The target is a DUF960 domain-containing protein from Enterococcus.

Target sequence: MAKEEKEMFQNKGQRYVTKGVMDSLPVEFQALCWNLIDQNVQKQLPLDYLQIFEFSTEKGNQKLVHRQEEPEERKEYLISPKLCLKSVSQKIWVIDSGEYQTMLLPEEY

Starting binder: SLDEAAARLRELLAREYPPEPVPAAAVGPVKKEVAVVYKMPGPPSEEVRRLFRALVLNPEEAQQ

Predicted complex (target, then binder):
Amino acid sequence: MAKEEKEMFQNKGQRYVTKGVMDSLPVEFQALCWNLIDQNVQKQLPLDYLQIFEFSTEKGNQKLVHRQEEPEERKEYLISPKLCLKSVSQKIWVIDSGEYQTMLLPEEY
Amino acid sequence: SLDEAAARLRELLAREYPPEPVPAAAVGPVKKEVAVVYKMPGPPSEEVRRLFRALVLNPEEAQQ
């Protein structure tokens, strides 16, 4: 039973984004990552403290993989080119620290 | 239309989602070389969430 992890990301009042993310990820994609986490919280799904977002381009299409390790989950999304004019290839982490949540690059951990 | 949804989303984010720079010392998981982070407003508004549903597709859950 993975019931112990479903209580992650409950405190939405204190959210931070690093300068590295700000410089590399358009705000539309940042907001999307937060929204996908918030959707899973609303669905009461068990969440890992670490949420992984992998932005990539495949044959001109903007793709996003949202995954976590425990419980293991992976979802793939296709992002309309209308959402943002800029193509992005970037791995992003979002970490729940209890009282706040931080979006950062893996190398900034 | 998708053009209208994207334009509306950008408008809402520009208004509702201003970053506020703060010292990174307030944030535990980042390396000390990270000097500045940005405090963001709370969750995206419900209208922003609805616009994402139009602009972002999960073709199939069974793909993974």
């Amino acid at each position: 039973m993975a019931k112990e992890e479903k209580e992650m990301f409950q405190n939405k009042g204190q959210r931070y984004v690093t300068k590295g993310v700000m410089d590399s990820l358009p705000v539309e994609f940042q907001a999307l990552c937060w929204n996908l986490i918030d959707q899973n919280v609303q669905k009461q799904l068990p969440l890992d403290y670490l949420q992984i977002f992998e932005f990539s381009t495949e044959k001109g299409n903007q793709k996003l993989v949202h995954r976590q390790e425990e419980p293991e989950e992976r979802k793939e999304y296709l992002i309309s080119p209308k959402l943002c004019l800029k193509s992005v290839s970037q791995k992003i982490w979002v970490i729940d620290s209890g009282e706040y949540q931080t979006m950062l690059l893996p190398e900034e951990y | 239309s998708l053009d209208e949804a994207a334009a509306r989303l950008r408008e809402l984010l520009a208004r509702e989602y201003p970053p506020e720079p703060v010292p990174a010392a307030a944030v535990g998981p980042v390396k000390k070389e990270v000097a500045v982070v940005y405090k963001m407003p709370g969750p995206p508004s419900e209208e922003v969430r609805r616009l994402f549903r139009a602009l972002v597709l999960n073709p199939e859950e069974a793909q993974q």

All structures and effects on binding here are a model's predictions, presumably reasonable guesses, and none is measured.

Q: The starting binder is the first template. Its N58 touches target Y77, while its E61 has no steady partner. Is predicted binding diminished in the N58I/E61W mutant?

A: No, it is essentially undiminished, and the template stays. I58 touches target K75 and Y77, and W61 meets target E76, but these contacts apparently add little.

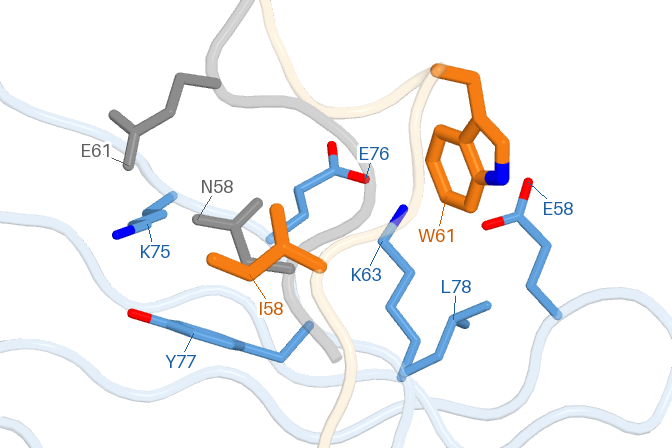
N58I and E61W near target K75, E76 and Y77, with old side chains gray, new ones orange and target residues blue. Dashes in these pictures mark polar contacts in a single prediction; the text follows the consensus of the predictions, so the two can differ.

Q: Binder K31 hydrogen-bonds to the backbone of target E107 and E108 and rests against E108 and Y109. Binder P59 touches target L78. Does K31L/P59R make a better predicted binder?

A: No, it is much the same, so the template stays. L31 moves to target T18 and L104, while binder K32 takes over the E108 backbone bond. R59 pairs backbones with target E76. Gains may offset losses.

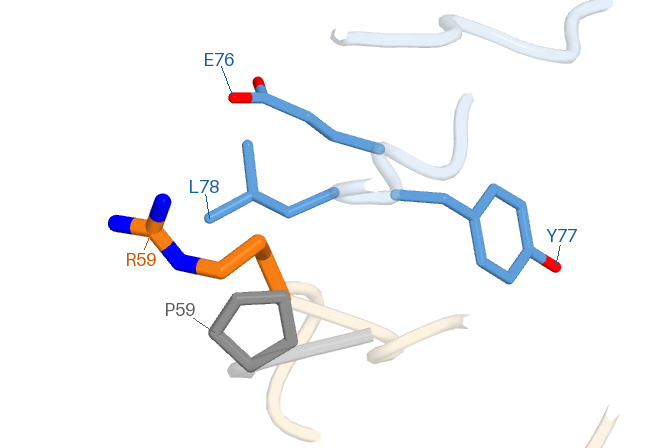
P59R beside target E76, Y77 and L78.

Q: Binder R10 touches target E28 and hydrogen-bonds to the backbone of target K82 and L83. Binder Y17 lies against target V27, A31 and W34, and binder Q64 is free. State how R10E/Y17F/Q64N alters the modelled interaction.

A: It is diminished, and the mutant is dropped. E10 loses the arginine's contacts, F17 loses target W34, and N64 stays free. Glutamate cannot donate arginine's hydrogen bonds and may repel target E28, though either interface change could be responsible.

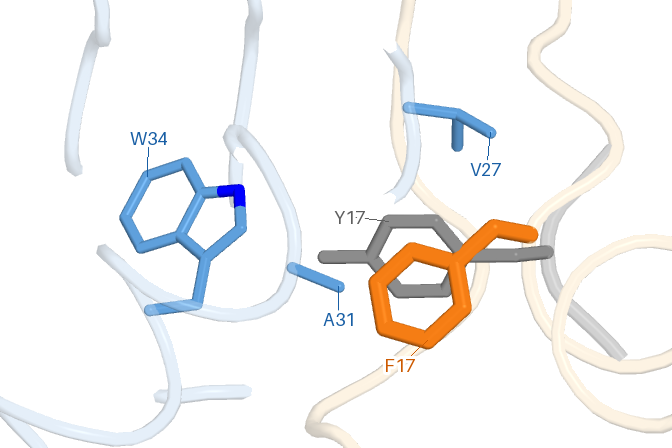
Y17F beside target V27, A31 and W34.

Q: Binder L57 pairs backbones with target L78, and binder Q63 has no lasting contact. How does L57R/Q63L alter predicted recognition of the target?

A: Recognition improves, and this mutant becomes the template. R57 keeps the same backbone bond and L63 finds no steady partner, so the contacts do not explain the gain.

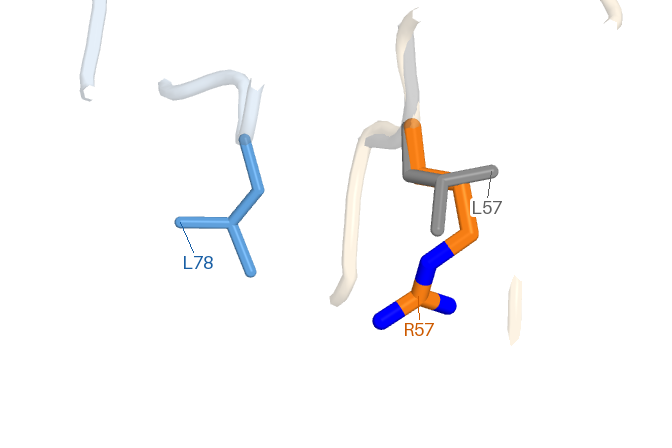
L57R beside target L78.

Q: Binder Y17 touches target V27, A31 and W34. Binder K39 lies on target Y16 and hydrogen-bonds to the backbone of target G13. Is computed binding diminished in the Y17F/K39R mutant?

A: Yes, and neither change is kept. F17 holds only target A31, while R39 keeps target Y16 but loses the G13 bond. The tyrosine hydroxyl may help seat the ring against the target helix in this template.

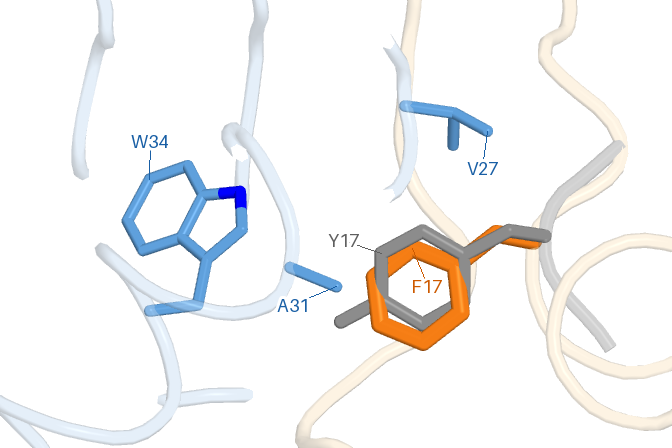
Y17F near target V27, A31 and W34.

Q: Binder Y17 sits on that same helix, and binder K31 grips target E107 to Y109. Does Y17F/K31Q make a better predicted binder?

A: No, a worse one, so the template stands. Q31 preserves the lysine's contacts and adds a bond to the backbone of target Y109. F17 again retains only target A31, making it the likelier cause.

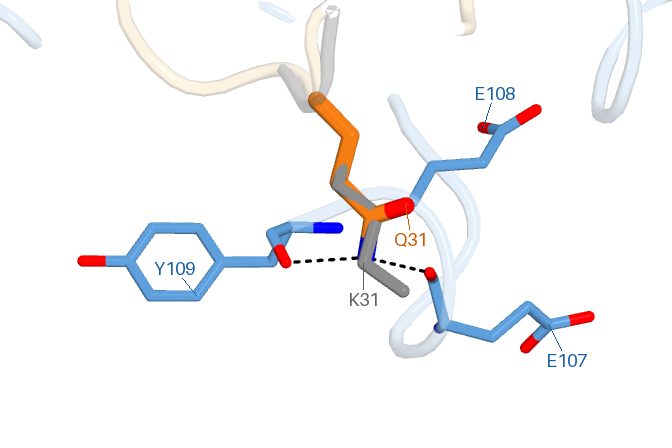
K31Q beside target E107, E108 and Y109.

Q: Binder K31 holds the target's C-terminal residues, while binder E61 has no settled contact. State how K31L/E61Y alters the predicted interaction.

A: It is greatly diminished, and the mutant is discarded. The model cannot place this binder reliably, so no new contacts can be read. K31L and an aromatic residue at 61 were each tolerated in earlier mutants, leaving the cause unclear.

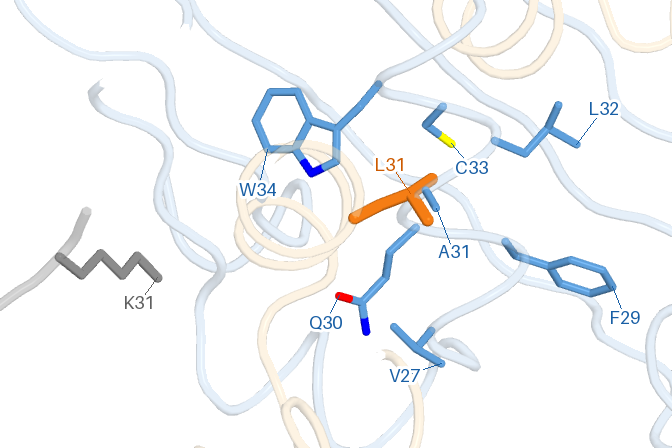
K31L, with the mutant overlaid on the template's pose and target V27 and F29 to W34 drawn.

Q: Binder Y17 touches target V27, A31 and W34. Binder P44 only grazes target A31, N35 and D38, and binder R49 rests on target N35. How does Y17F/P44F/R49Q alter modelled recognition?

A: Recognition worsens sharply, and the template stays. F17 and F44 both touch target A31 and W34, Q49 merely brushes target N35 and Q42, and binder P43 loses target K12. The rings may compete for space, but the contacts do not clearly account for so large a drop.

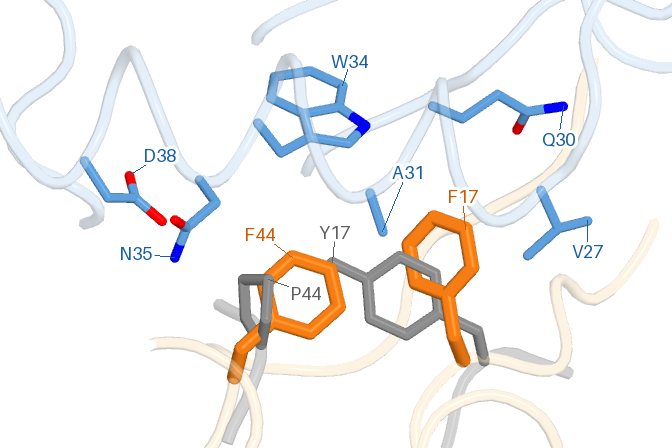
Y17F and P44F along target V27, Q30, A31, W34, N35 and D38.

Q: Binder A6 touches target K82, binder A26 skims target Y100, and binder L55 lies against target S80, sharing a backbone bond with it. Is predicted binding diminished in the A6P/A26L/L55A mutant?

A: No, it is about level, and the template is retained. P6 adds target L85, L26 still only skims, and binder D3 loses its salt bridge to target K82. A55 keeps the S80 bond, suggesting that backbone matters more than side chain there.

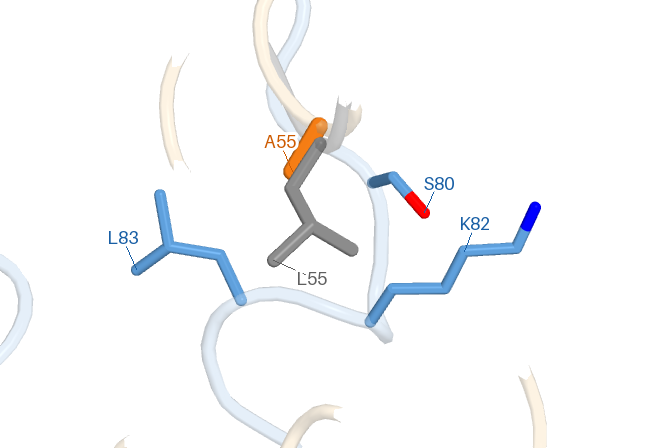
L55A near target S80, K82 and L83.

Q: Binder E33 has no steady partner, and binder P44 lightly touches target A31, N35 and D38. Does E33S/P44F make a better predicted binder?

A: No, it is hardly different and is not kept. S33 stays free and F44 settles on target A31, but binder P43 and R49 lose target K12 and N35, respectively. The ring seems to trade away as much as it gains.

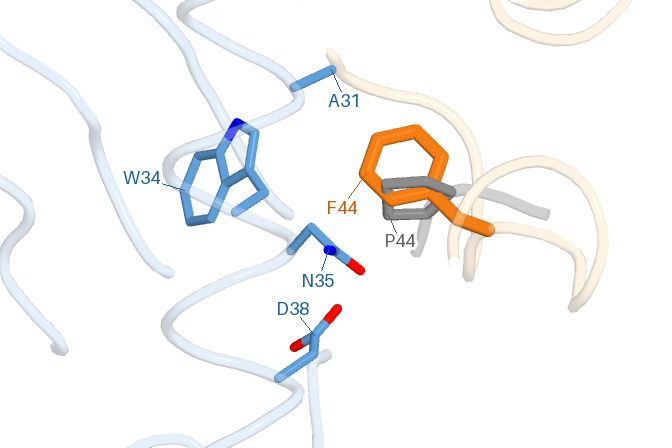
P44F near target A31, W34, N35 and D38.

Q: Binder Y38 pairs backbones with target V17 and leans on target K19 and M22. Binder K39 contacts target G13 and Y16, and binder N58 touches target Y77. State how Y38H/K39F/N58M alters the computed interaction.

A: It is greatly diminished, so the template stays. H38 shifts to target Y16, F39 contacts target R15, V17 and W34, and M58 adds target K75. Binder V37 now makes the V17 backbone bond, so the strand has apparently slipped out of register, perhaps for lack of the tyrosine anchor.

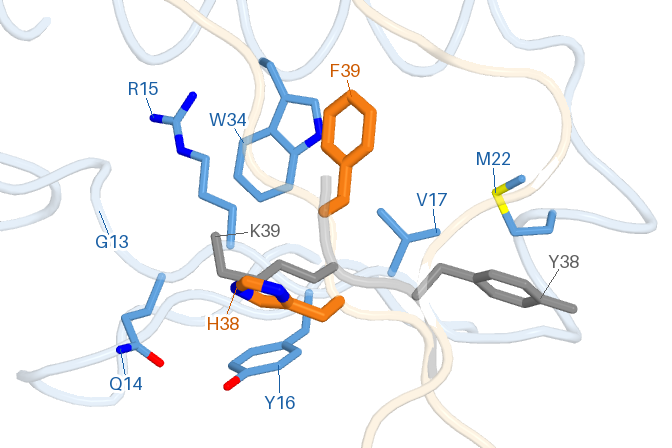
Y38H and K39F beside target G13 to V17, M22 and W34.

Q: Binder V34 touches target E108, and binder N58 touches target Y77. How does V34N/N58F alter predicted recognition?

A: Recognition worsens, and both changes are dropped. N34 has no steady partner, F58 only grazes target E76, and binder K31 loses its bond to target E107. Valine may help hold this loop against the target's C-terminus, though its effect is not isolated.

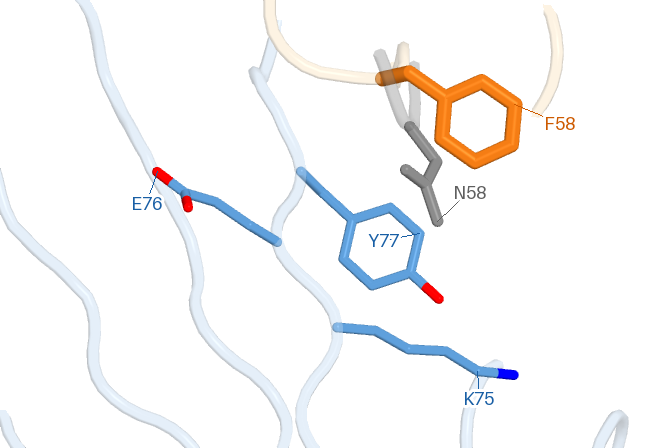
N58F near target K75, E76 and Y77.

Q: Binder Y17 rests on target V27, A31 and W34, binder P43 touches target K12, and binder P44 brushes target A31, N35 and D38. Is modelled binding diminished in the Y17D/P43M/P44D mutant?

A: Yes, and the template stands. D17 loses the ring's contacts, and M43 barely reaches target A31. D44 forms a salt bridge with target K12 but sits near the like charge of target D38. Acidic side chains probably suit this partly hydrophobic helix face poorly.

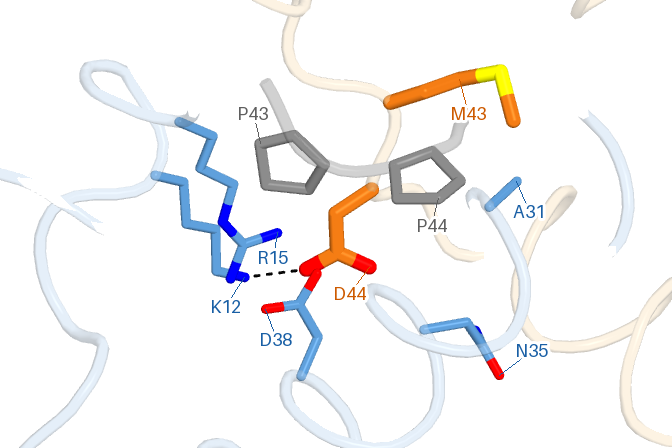
P43M and P44D near target K12, R15, A31, N35 and D38.

Q: Binder L2 skims target S80 and K82. Binder Y38 bonds to the backbone of target V17 and touches target K19 and M22. Does L2F/Y38R make a better predicted binder?

A: No, a far worse one, which is discarded. F2 rests on target K82, while R38 moves to target G13 and Y16. The strand shifts again, as in the mutant with Y38H, supporting the inference that tyrosine holds it in register.

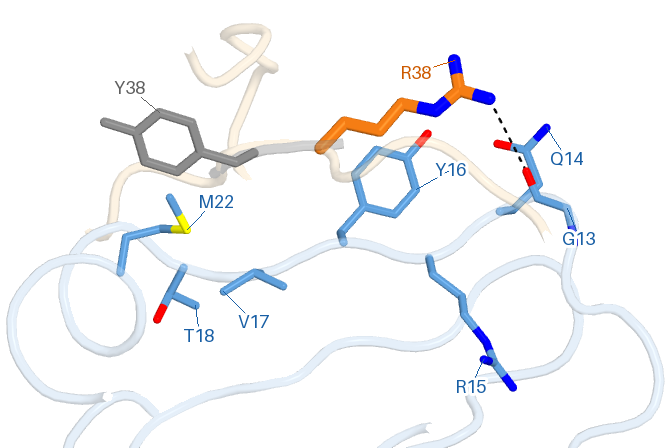
Y38R beside target G13 to T18 and M22.

Q: Binder D3 forms a salt bridge with target K82, and binder L13 fits against target E28 and A31. State how D3N/L13W alters the predicted interaction.

A: It is greatly diminished, and the template stays. N3 touches target K82 without the salt bridge, W13 moves to target V27, and binder Y17 loses its hold on the helix. That bridge was lost earlier without harm, so tryptophan's bulk is the likelier cause.

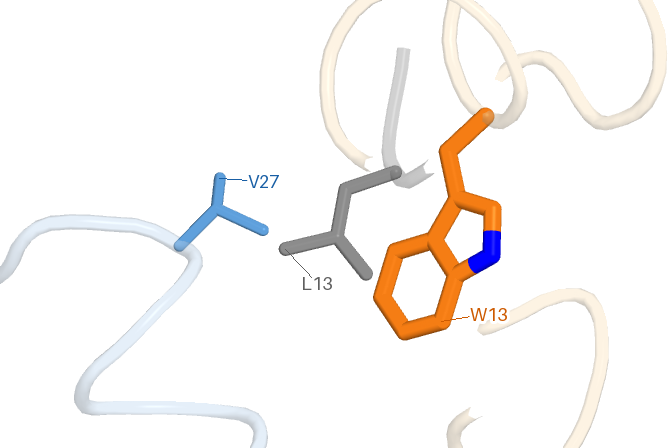
L13W near target V27, with the old binder overlaid on the new pose.

Q: Binder M40 pairs backbones with target R15 and touches target R15 and V17. Binder P44 grazes target A31, N35 and D38, and binder R49 rests on target N35. How does M40V/P44F/R49Q alter computed recognition?

A: Recognition improves, and this mutant becomes the template. V40 keeps the methionine's contacts and adds target W34, F44 covers target A31, W34 and N35, and Q49 hydrogen-bonds to target Q39. Binder Y17 leaves target A31 and hydrogen-bonds to target Q30 and W34. P44F brought no gain in earlier combinations, so the compact valine may let these side chains fit together, though no single change can be credited.

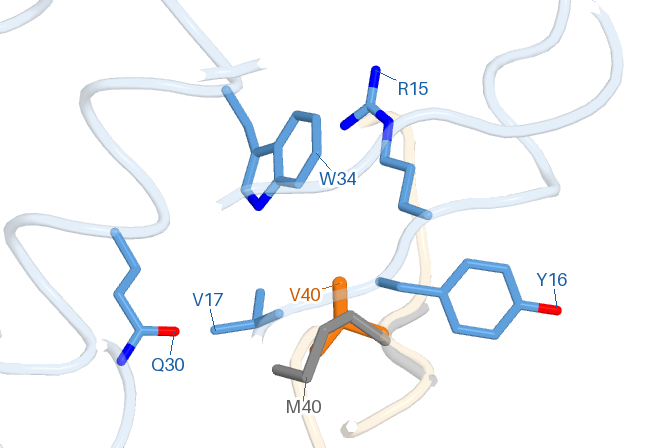
M40V among target R15, Y16, V17, Q30 and W34.

Q: Binder D3 makes a salt bridge with target K82, and binder E33 is free. Is predicted binding diminished in the D3E/E33S mutant?

A: No, it is about the same, and the template is retained. E3 keeps the bridge and S33 stays free. Either acid seems able to reach the flexible lysine.

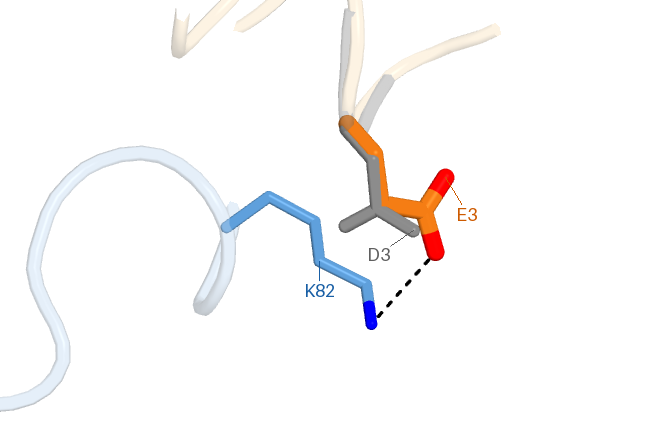
D3E beside target K82.

Q: Binder D3 pairs with target K82. Binder Y17 now touches target V27, Q30 and W34, hydrogen-bonding to Q30 and W34. Does D3E/Y17F make a better predicted binder?

A: No, it is scarcely different, so the template stays. E3 keeps the salt bridge, and F17 loses the hydrogen bonds but holds its neighbours and gains target A31. Earlier mutants with Y17F fared worse, so V40 and F44 may now support the patch enough to spare the hydroxyl.

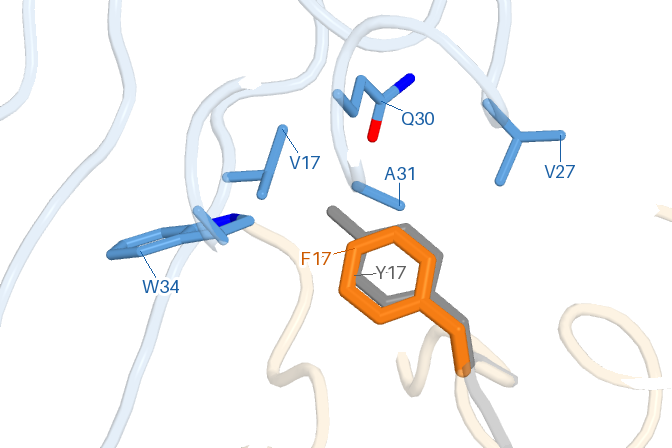
Y17F among target V17, V27, Q30, A31 and W34.

Q: Binder K31 contacts target E107 to Y109, and binder L55 touches and pairs backbones with target S80. State how K31Y/L55Y alters the modelled interaction.

A: It leaves the interaction roughly unaltered, and the template stays. Y31 exchanges the lysine's hydrogen bonds for contact with target T102, L104 and Y109. Y55 keeps the S80 bond and adds target K82 and L83, while binder D3 loses its salt bridge. New packing plausibly balances lost polar contacts.

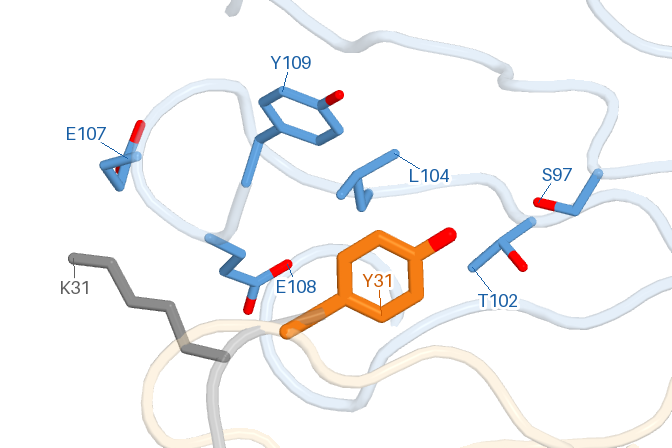
K31Y near target S97, T102, L104 and E107 to Y109.

The best design carries M40V, P44F, R49Q, L57R and Q63L. It is predicted to bind far better than the starting binder, with a confidently modelled interface.

Final binder: SLDEAAARLRELLAREYPPEPVPAAAVGPVKKEVAVVYKVPGPFSEEVQRLFRALVRNPEEALQ

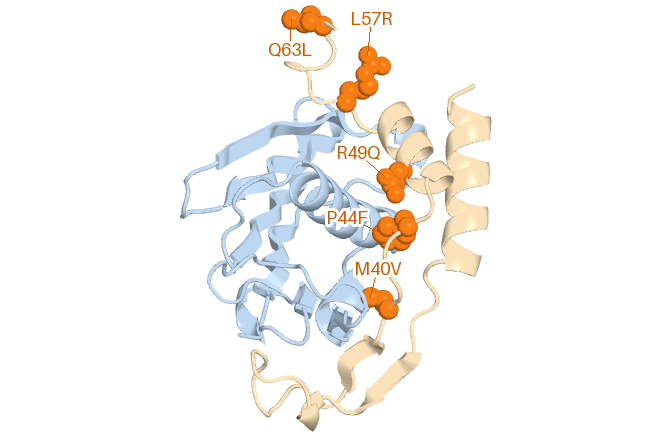
The final complex, with the target pale blue, the binder pale orange and changed side chains as orange spheres.

Q: What do the predictions say this target wants from a binder?

A: They favor a binder strand paired with target R15 to V17, with tyrosine at 38 against target K19 and M22. On the target helix from V27 to Q39, they favor leucine at binder position 13, an aromatic ring at 17, and the combination of V40, F44 and Q49. Tyrosine is the safer ring at 17.

Binder R10 and V34 seem worth keeping, as do the backbone bonds from binder 55 and 57 to target S80 and L78. Position 55 accepts small or large side chains, position 3 takes either acid, and position 31 tolerates hydrophobic replacements in some combinations only.

The predictions argue against replacing binder Y38, adding bulk at 13, or placing acids at 10, 17 or 44, although each was tried only alongside other changes.